# Fitting a nanobody to fucose mutarotase

This site on isoform 2 of fucose mutarotase poses a problem of mixed chemistry. A helix presents proline, leucine and tyrosine beside a glutamate, and a nearby strand pairs methionine with another glutamate. A binder must cover the nonpolar surfaces while accommodating the charges.

Target sequence: MVALKGVPALLSPELLYALARMGHGDEIVLADLNFPASSICQCGPMEIRADGLGIPQLLEAVLKLLPLDTYVESPAAVMELVPSDKERGLQTPVWTEYESILRRAGCVRALAKIERFEFYERAKKAFAVVATGC

Starting nanobody: EVQLVESGGGLVQAGGSLRLSCAASGFTSSIDLMTWYRQAPGKEREWVAAIFGEDITVYADSVKGRFTISRDNSKNTVYLQMNSLKPEDTAVYYCNVKTLNPRRRLDSYWGQGTQVTVSS

This is the structural model for those sequences.
Amino acid sequence: MVALKGVPALLSPELLYALARMGHGDEIVLADLNFPASSICQCGPMEIRADGLGIPQLLEAVLKLLPLDTYVESPAAVMELVPSDKERGLQTPVWTEYESILRRAGCVRALAKIERFEFYERAKKAFAVVATGC
Amino acid sequence: EVQLVESGGGLVQAGGSLRLSCAASGFTSSIDLMTWYRQAPGKEREWVAAIFGEDITVYADSVKGRFTISRDNSKNTVYLQMNSLKPEDTAVYYCNVKTLNPRRRLDSYWGQGTQVTVSS
């Protein structure tokens, strides 16, 4: 990846560095506070910190620089709710926000949902994990 | 011991030019990312230009077309050529170096900063 005119100011040089090193087919994980980013990154991915950014804000900025792979059926995925949260009817309005952002970036496919432990295993193979929060 | 030594700051009139240097020493591994940040009084520190490896450069919109980052790999020195300076560029400029450690985290090192003042 080469940085182009209009690089979003909220993207740190560390994240831009990771994006520039990603090859075709590499994946990046955007993680909230509940994701075990440090533990996962001990297995291979580069750990990037993203101070004070929310995932929707970060996703929108990343997609300006890293277009989704149109050759895969589900180029973006989220971790599925655990059964206890499903039983309580936990709402995920942020997934709607993700879908809106992805649609504006040209993705017409629905978000894939991946079971928690399967998500962790896939994340261990990612190029980088971006840990959000302060 | 790791050291980053910035130089080249000073007072200049608007429209003028300055060239900042940051000499890095004491690193035992290759330097992966070199970045210039700046901090104006009362504002948060912000990055303005970065160079990855030998020749991949990125710029913040506020400086694109006016600033040029470059690197001399034989000396582990990064430069910031600042042209067409504006009063809004007045700040302390900091050199930052990041190295990728064995756990694939970027360790960060900072210089002391050099003052740039652009008069109108």
């Amino acid at each position: 990846m080469v940085a182009l005119k209009g690089v979003p100011a909220l993207l740190s040089p560390e994240l831009l560095y990771a994006l520039a090193r990603m090859g075709h087919g590499d994946e990046i994980v955007l993680a909230d506070l509940n994701f075990p980013a440090s533990s996962i990154c001990q297995c291979g991915p580069m750990e990037i910190r993203a101070d004070g950014l929310g995932i929707p804000q970060l996703l929108e900025a990343v997609l300006k620089l890293l277009p989704l792979d149109t050759y895969v059926e589900s180029p973006a995925a989220v971790m599925e709710l655990v059964p206890s949260d499903k039983e309580r009817g936990l709402q995920t309005p942020v997934w709607t926000e993700y879908e809106s952002i992805l649609r504006r970036a040209g993705c017409v496919r629905a978000l894939a949902k991946i079971e928690r432990f399967e998500f962790y295993e896939r994340a261990k193979k990612a190029f980088a994990v971006v840990a959000t929060g302060c | 011991e790791v050291q980053l030594v910035e130089s080249g700051g000073g007072l200049v009139q608007a429209g003028g030019s300055l060239r900042l240097s940051c000499a890095a020493s004491g690193f035992t591994s290759s330097i992966d990312l070199m970045t210039w940040y700046r901090q104006a009084p009362g504002k948060e520190r912000e990055w303005v230009a970065a160079i990855f490896g030998e020749d991949i450069t990125v710029y913040a919109d506020s400086v694109k077309g006016r600033f040029t980052i470059s690197r001399d790999n034989s000396k582990n020195t990064v430069y910031l050529q600042m042209n067409s300076l504006k009063p809004e560029d007045t700040a302390v400029y900091y050199c930052n170096v990041k190295t990728l450690n064995p756990r694939r985290r970027l360790d960060s090192y900072w210089g002391q900063g050099t003052q740039v003042t652009v008069s109108s």

All structures and effects on binding described here come from computation, not experiment. Numbering is sequential along each chain. Every replacement is in the binder, and each mutant is compared with the best so far, called the working design.

## The helix and the neighboring strand

The first mutant combines Asp32Phe in CDR1 with Ala50Phe in CDR2. The aspartate lies against target Tyr17 and hydrogen-bonds to it, while the alanine grazes target Pro13. Predicted affinity falls sharply, and the starting design stays. No reliable pose emerges, so a lost hydrogen bond and crowding by the rings are only possible explanations.

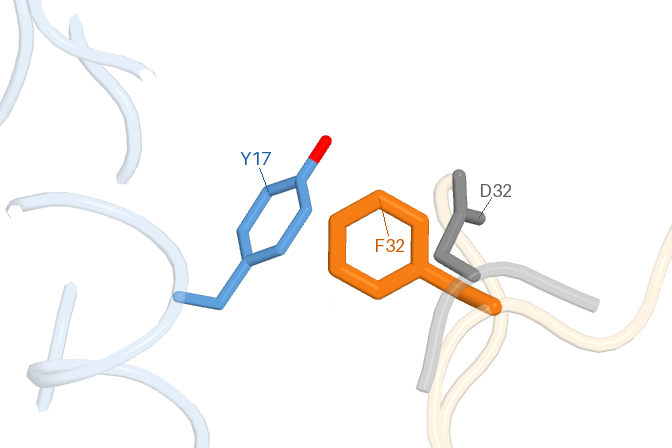
Asp32Phe beside target Tyr17, with the old side chain gray, the new one orange and the target blue. The close-ups each come from a single predicted structure, whose polar contacts are dashed; the discussion ignores those that don't recur across predictions.

Lys98Ser and Leu106Phe both alter CDR3. The lysine forms a salt bridge with target Glu14, and the leucine rests on target Glu14 and Tyr17. This mutant is superior by the score and becomes the working design. Serine hydrogen-bonds to Glu14, while phenylalanine keeps the leucine's contacts and adds target Met46. Spanning helix and strand may outweigh the loss of the salt bridge and of hydrogen bonds from binder Asp32 and Arg104.

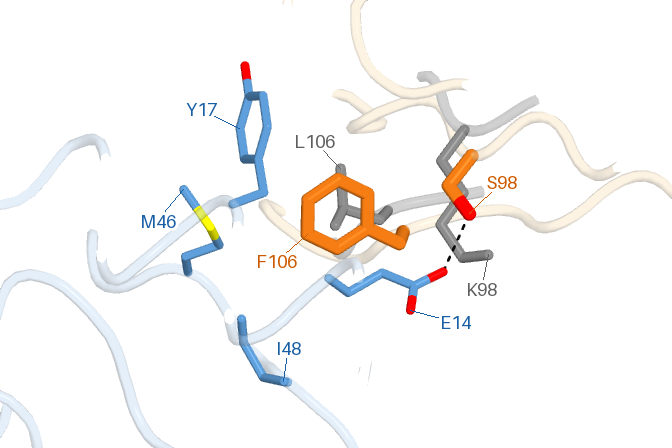
Leu106Phe and Lys98Ser with target Glu14, Tyr17, Met46 and Ile48.

Next, Asp32Tyr changes a residue lying on target Tyr17, and Ser98Gly removes the hydroxyl bonded to target Glu14. The pair is predicted to be deleterious. Tyrosine finds no partner beyond Tyr17, and glycine makes no lasting contact, so the missing bond to Glu14 is a plausible cost.

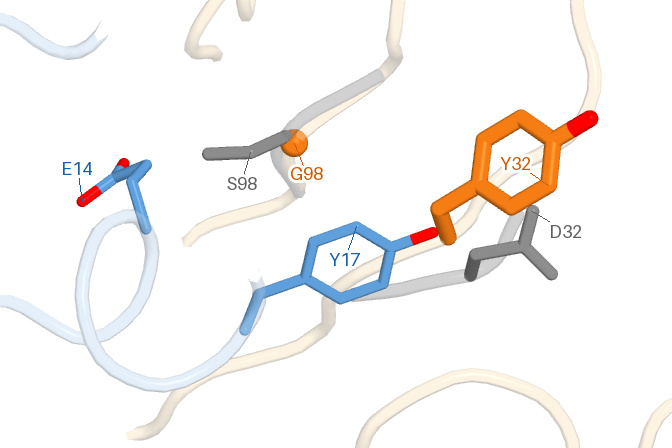
Asp32Tyr and Ser98Gly with target Glu14 and Tyr17.

Ser98Asp changes that same partner of Glu14, while Leu100Ile reshapes a side chain touching target Met46. The mutant underperforms badly in silico and cannot be placed with confidence. Repulsion between neighboring carboxylates is a likely cause, though isoleucine may contribute.

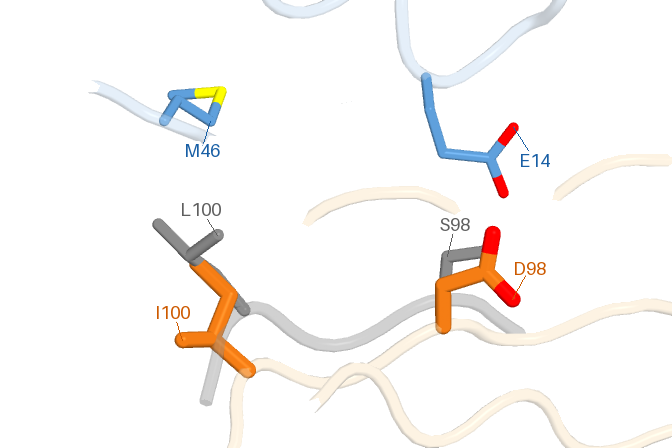
Leu100Ile and Ser98Asp, laid onto the working design's pose, with target Glu14 and Met46.

## Around the target's proline

Leu33Val shortens a CDR1 residue touching target Pro13, Glu14 and Tyr17, and Ala50Ile enlarges one that scarcely reaches Pro13. Predicted affinity rises, and both replacements are carried forward. Valine keeps Pro13 and Tyr17, while isoleucine settles on Pro13. Binder Asp32 regains its hydrogen bond, and binder Trp47 and Val58 pick up target Ala9 and Val7, respectively. Redistributing nonpolar bulk probably seats the helix more snugly.

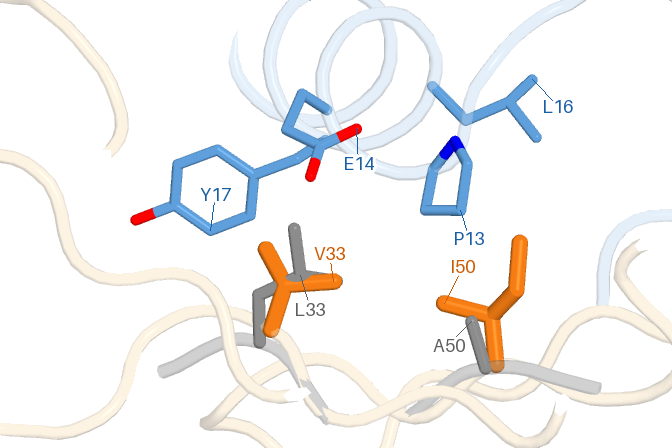
Leu33Val and Ala50Ile with target Pro13, Glu14, Leu16 and Tyr17.

Ile50Ala and Phe106Leu restore two starting residues. The isoleucine covers target Pro13, and the phenylalanine spans target Glu14, Tyr17 and Met46. The result is far inferior by the score. Alanine still meets Pro13, but leucine misses Tyr17, and binder Tyr37, Trp47 and Leu100 lose contacts. The smaller side chains seem to leave the interface underfilled.

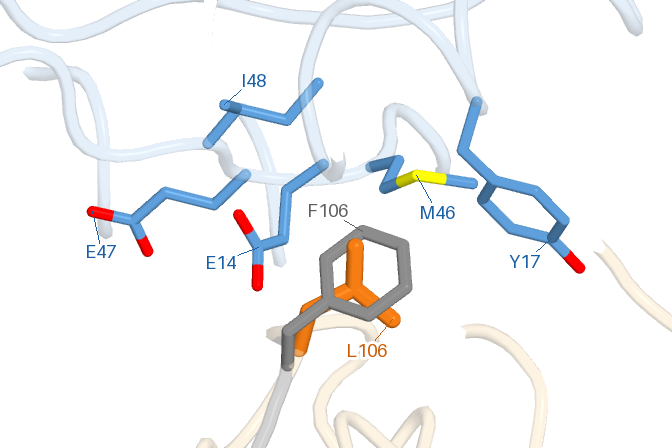
Phe106Leu with target Glu14, Tyr17, Met46, Glu47 and Ile48.

Ile50Trp puts a large ring at the Pro13 contact, and Ile56Arg adds charge where the binder brushes target Met1 and Val2. Predicted affinity falls. Arginine stays peripheral. Tryptophan reaches target Pro13, Leu16 and Tyr17, but binder Val33, Trp47 and Phe52 each give up a contact, suggesting that the ring gains ground at its neighbors' expense.

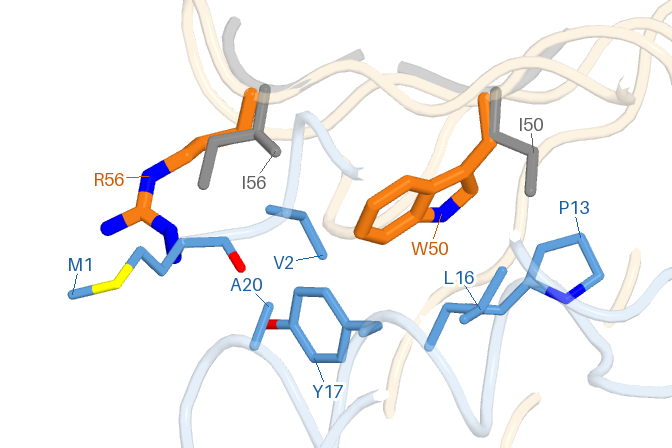
Ile50Trp and Ile56Arg with target Met1, Val2, Pro13, Leu16, Tyr17 and Ala20.

Ile50Phe also brings a ring toward target Pro13, here with Phe106His at the contact with target Glu14, Tyr17 and Met46. The combination is predicted to be strongly deleterious and yields no trustworthy pose. Excess bulk at position 50 and added polarity at 106 could each be responsible.

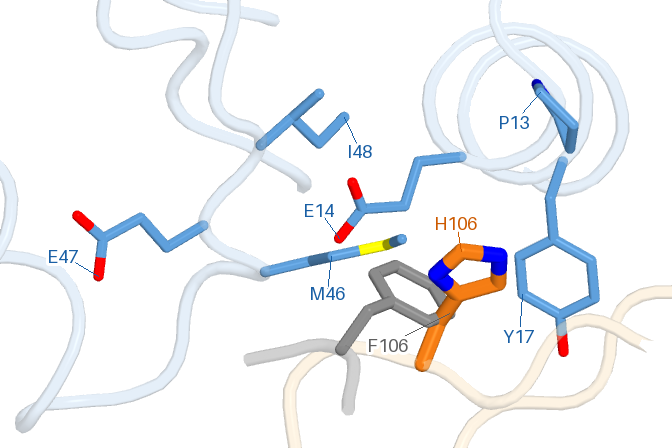
Phe106His with target Pro13, Glu14, Tyr17, Met46, Glu47 and Ile48.

## The rim and the glutamates

Asp55Gly and Asp107Asn remove two negative charges. The first aspartate only skims target Met1, and the second has no persistent partner. The change is predicted to be neutral and is not kept. Neither new residue holds a target contact, which fits the outcome, and a new salt bridge from binder Glu54 to target Arg21 brings no evident net gain.

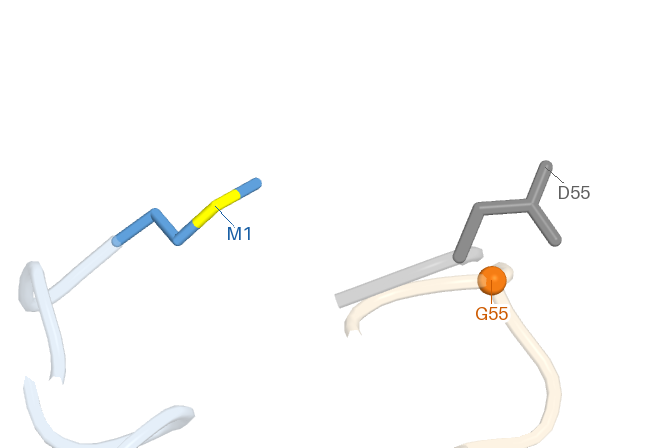
Asp55Gly beside target Met1.

Ser98Arg replaces the serine bonded to target Glu14. With it comes Arg105Tyr, at a residue that hydrogen-bonds to target Ser38 and forms a salt bridge with target Glu47. Predicted affinity drops steeply. The new arginine pairs with Glu14 and touches Pro13, but tyrosine hardly reaches Glu47, and binder Asp32 and Val33 lose helix contacts. A long side chain at 98 may disturb CDR1 just as the hold on the strand loosens.

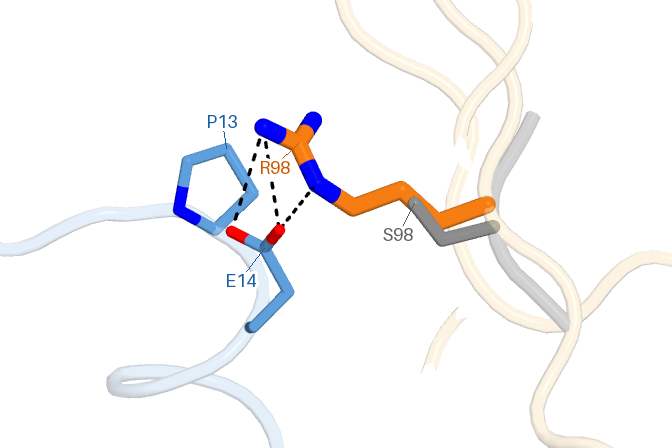
Ser98Arg with target Pro13 and Glu14.

## Around the target's tyrosine

Asp32Tyr returns, now paired with Phe52Tyr. The aspartate hydrogen-bonds to target Tyr17, and the phenylalanine covers target Leu16, Tyr17 and Ala20. This mutant underperforms in silico. Binder Tyr32 touches Tyr17 without the hydrogen bond, while binder Tyr52 bonds to the backbone of target Pro13 and Tyr17 but loses Ala20. Those new bonds may not repay the cost of stripping water from a hydroxyl.

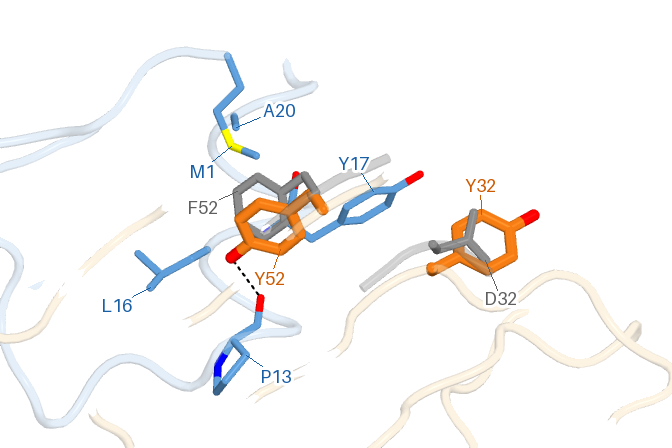
Phe52Tyr and Asp32Tyr with target Met1, Pro13, Leu16, Tyr17 and Ala20.

Arg103Thr alters a residue in glancing contact with target Cys41 and Gln42, and Phe106Met replaces the ring over target Glu14, Tyr17 and Met46. By the score, the mutant is inferior. Threonine remains marginal. Methionine keeps the ring's partners and adds a backbone hydrogen bond to target Glu47, but binder Leu100 and Arg104 leave Met46, and binder Arg105 loses its salt bridge. A rigid ring may support the surrounding loop better than a flexible chain.

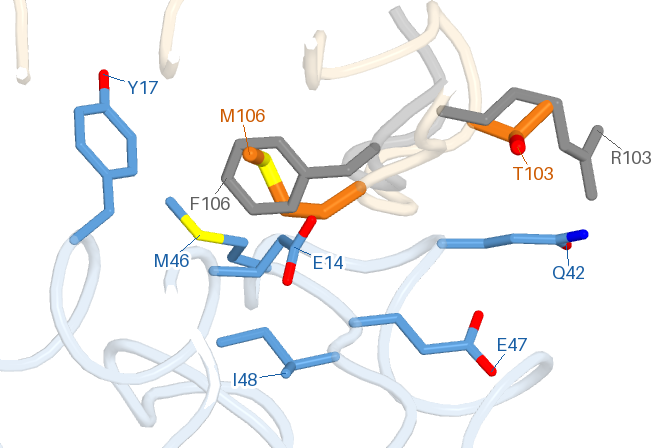
Phe106Met and Arg103Thr with target Glu14, Tyr17, Gln42, Met46, Glu47 and Ile48.

Ser30Pro changes a CDR1 residue with no stable target contact, while Phe52Leu trims the side chain on target Leu16, Tyr17 and Ala20. The pair is predicted to be beneficial and joins the working design. Leucine retains Leu16 and Tyr17, and binder Ile56 gains target Leu4, although binder Trp47 loses Leu16. Proline has no lasting partner. The contacts do not clearly explain the gain: leucine may let CDR2 settle, or proline may stiffen CDR1.

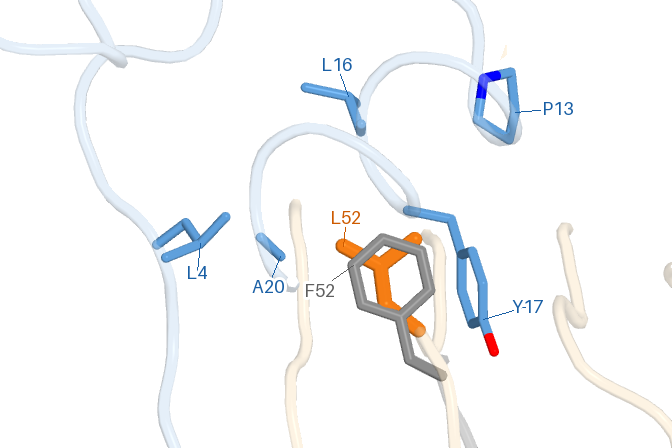
Phe52Leu with target Leu4, Pro13, Leu16, Tyr17 and Ala20.

Leu52Arg introduces charge at the contact with target Leu16 and Tyr17, and Arg103Lys changes a residue just grazing target Cys41. Predicted affinity falls a long way, and the pose is uncertain. Since the lysine is a conservative change at the edge, burying charge against the nonpolar helix face is the likelier cause.

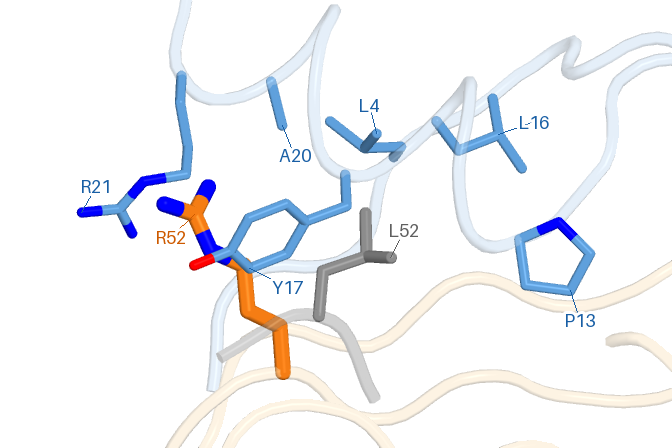
Leu52Arg, laid onto the working design's pose, with target Leu4, Pro13, Leu16, Tyr17, Ala20 and Arg21.

Ile50Ala and Phe106Leu recur in the updated working design, again shrinking the residues on target Pro13 and on target Glu14, Tyr17 and Met46. The mutant greatly underperforms in silico. Alanine keeps Pro13, but leucine loses Tyr17, binder Tyr37 and Trp47 shed contacts, and the salt bridge from binder Arg105 breaks. New helix contacts from binder Trp47 and Leu52 apparently cannot make up for the missing bulk.

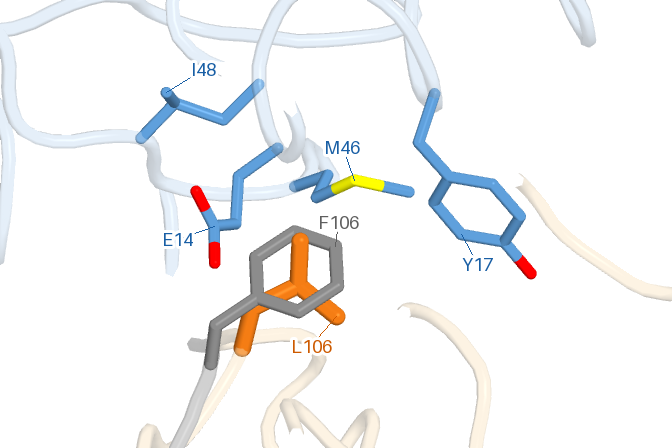
Phe106Leu with target Glu14, Tyr17, Met46 and Ile48.

## The whole interface

The best design carries Ser30Pro, Leu33Val, Ala50Ile, Phe52Leu, Lys98Ser and Leu106Phe. It is far superior to the start by the score, and its interface is modelled with confidence.

Final sequence: EVQLVESGGGLVQAGGSLRLSCAASGFTSPIDVMTWYRQAPGKEREWVAIILGEDITVYADSVKGRFTISRDNSKNTVYLQMNSLKPEDTAVYYCNVSTLNPRRRFDSYWGQGTQVTVSS

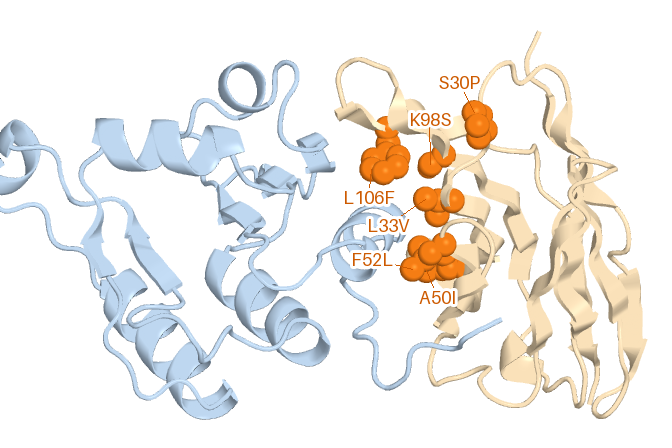
The final complex, with the target pale blue, the binder pale orange and side chains that differ from the start as orange spheres.

Because replacements come in pairs, preferences at single positions remain inferences. The predictions favor medium-sized aliphatic side chains against the helix: binder Val33 and Ile50 on target Pro13, supported by binder Thr35, Tyr37 and Trp47, and binder Leu52 on target Leu16 and Tyr17. They favor phenylalanine at binder position 106, linking the helix to target Met46 alongside binder Leu100.

Small polar residues suit the helix's polar groups, with binder Ser98 bonding to target Glu14 and binder Asp32 to target Tyr17. At the edges, binder Arg105 pairs with target Glu47, and backbone hydrogen bonds tie binder Arg104 to that strand and binder Asp55 and Thr57 to the target's N-terminal loop.

The predictions argue against alanine or aromatic rings at binder position 50, rings at 32, polar or charged groups at 52, glycine or charge at 98, and leucine, methionine or histidine at 106. Overall, they favor a close fit that preserves neighboring contacts over an extra hydrogen bond or salt bridge.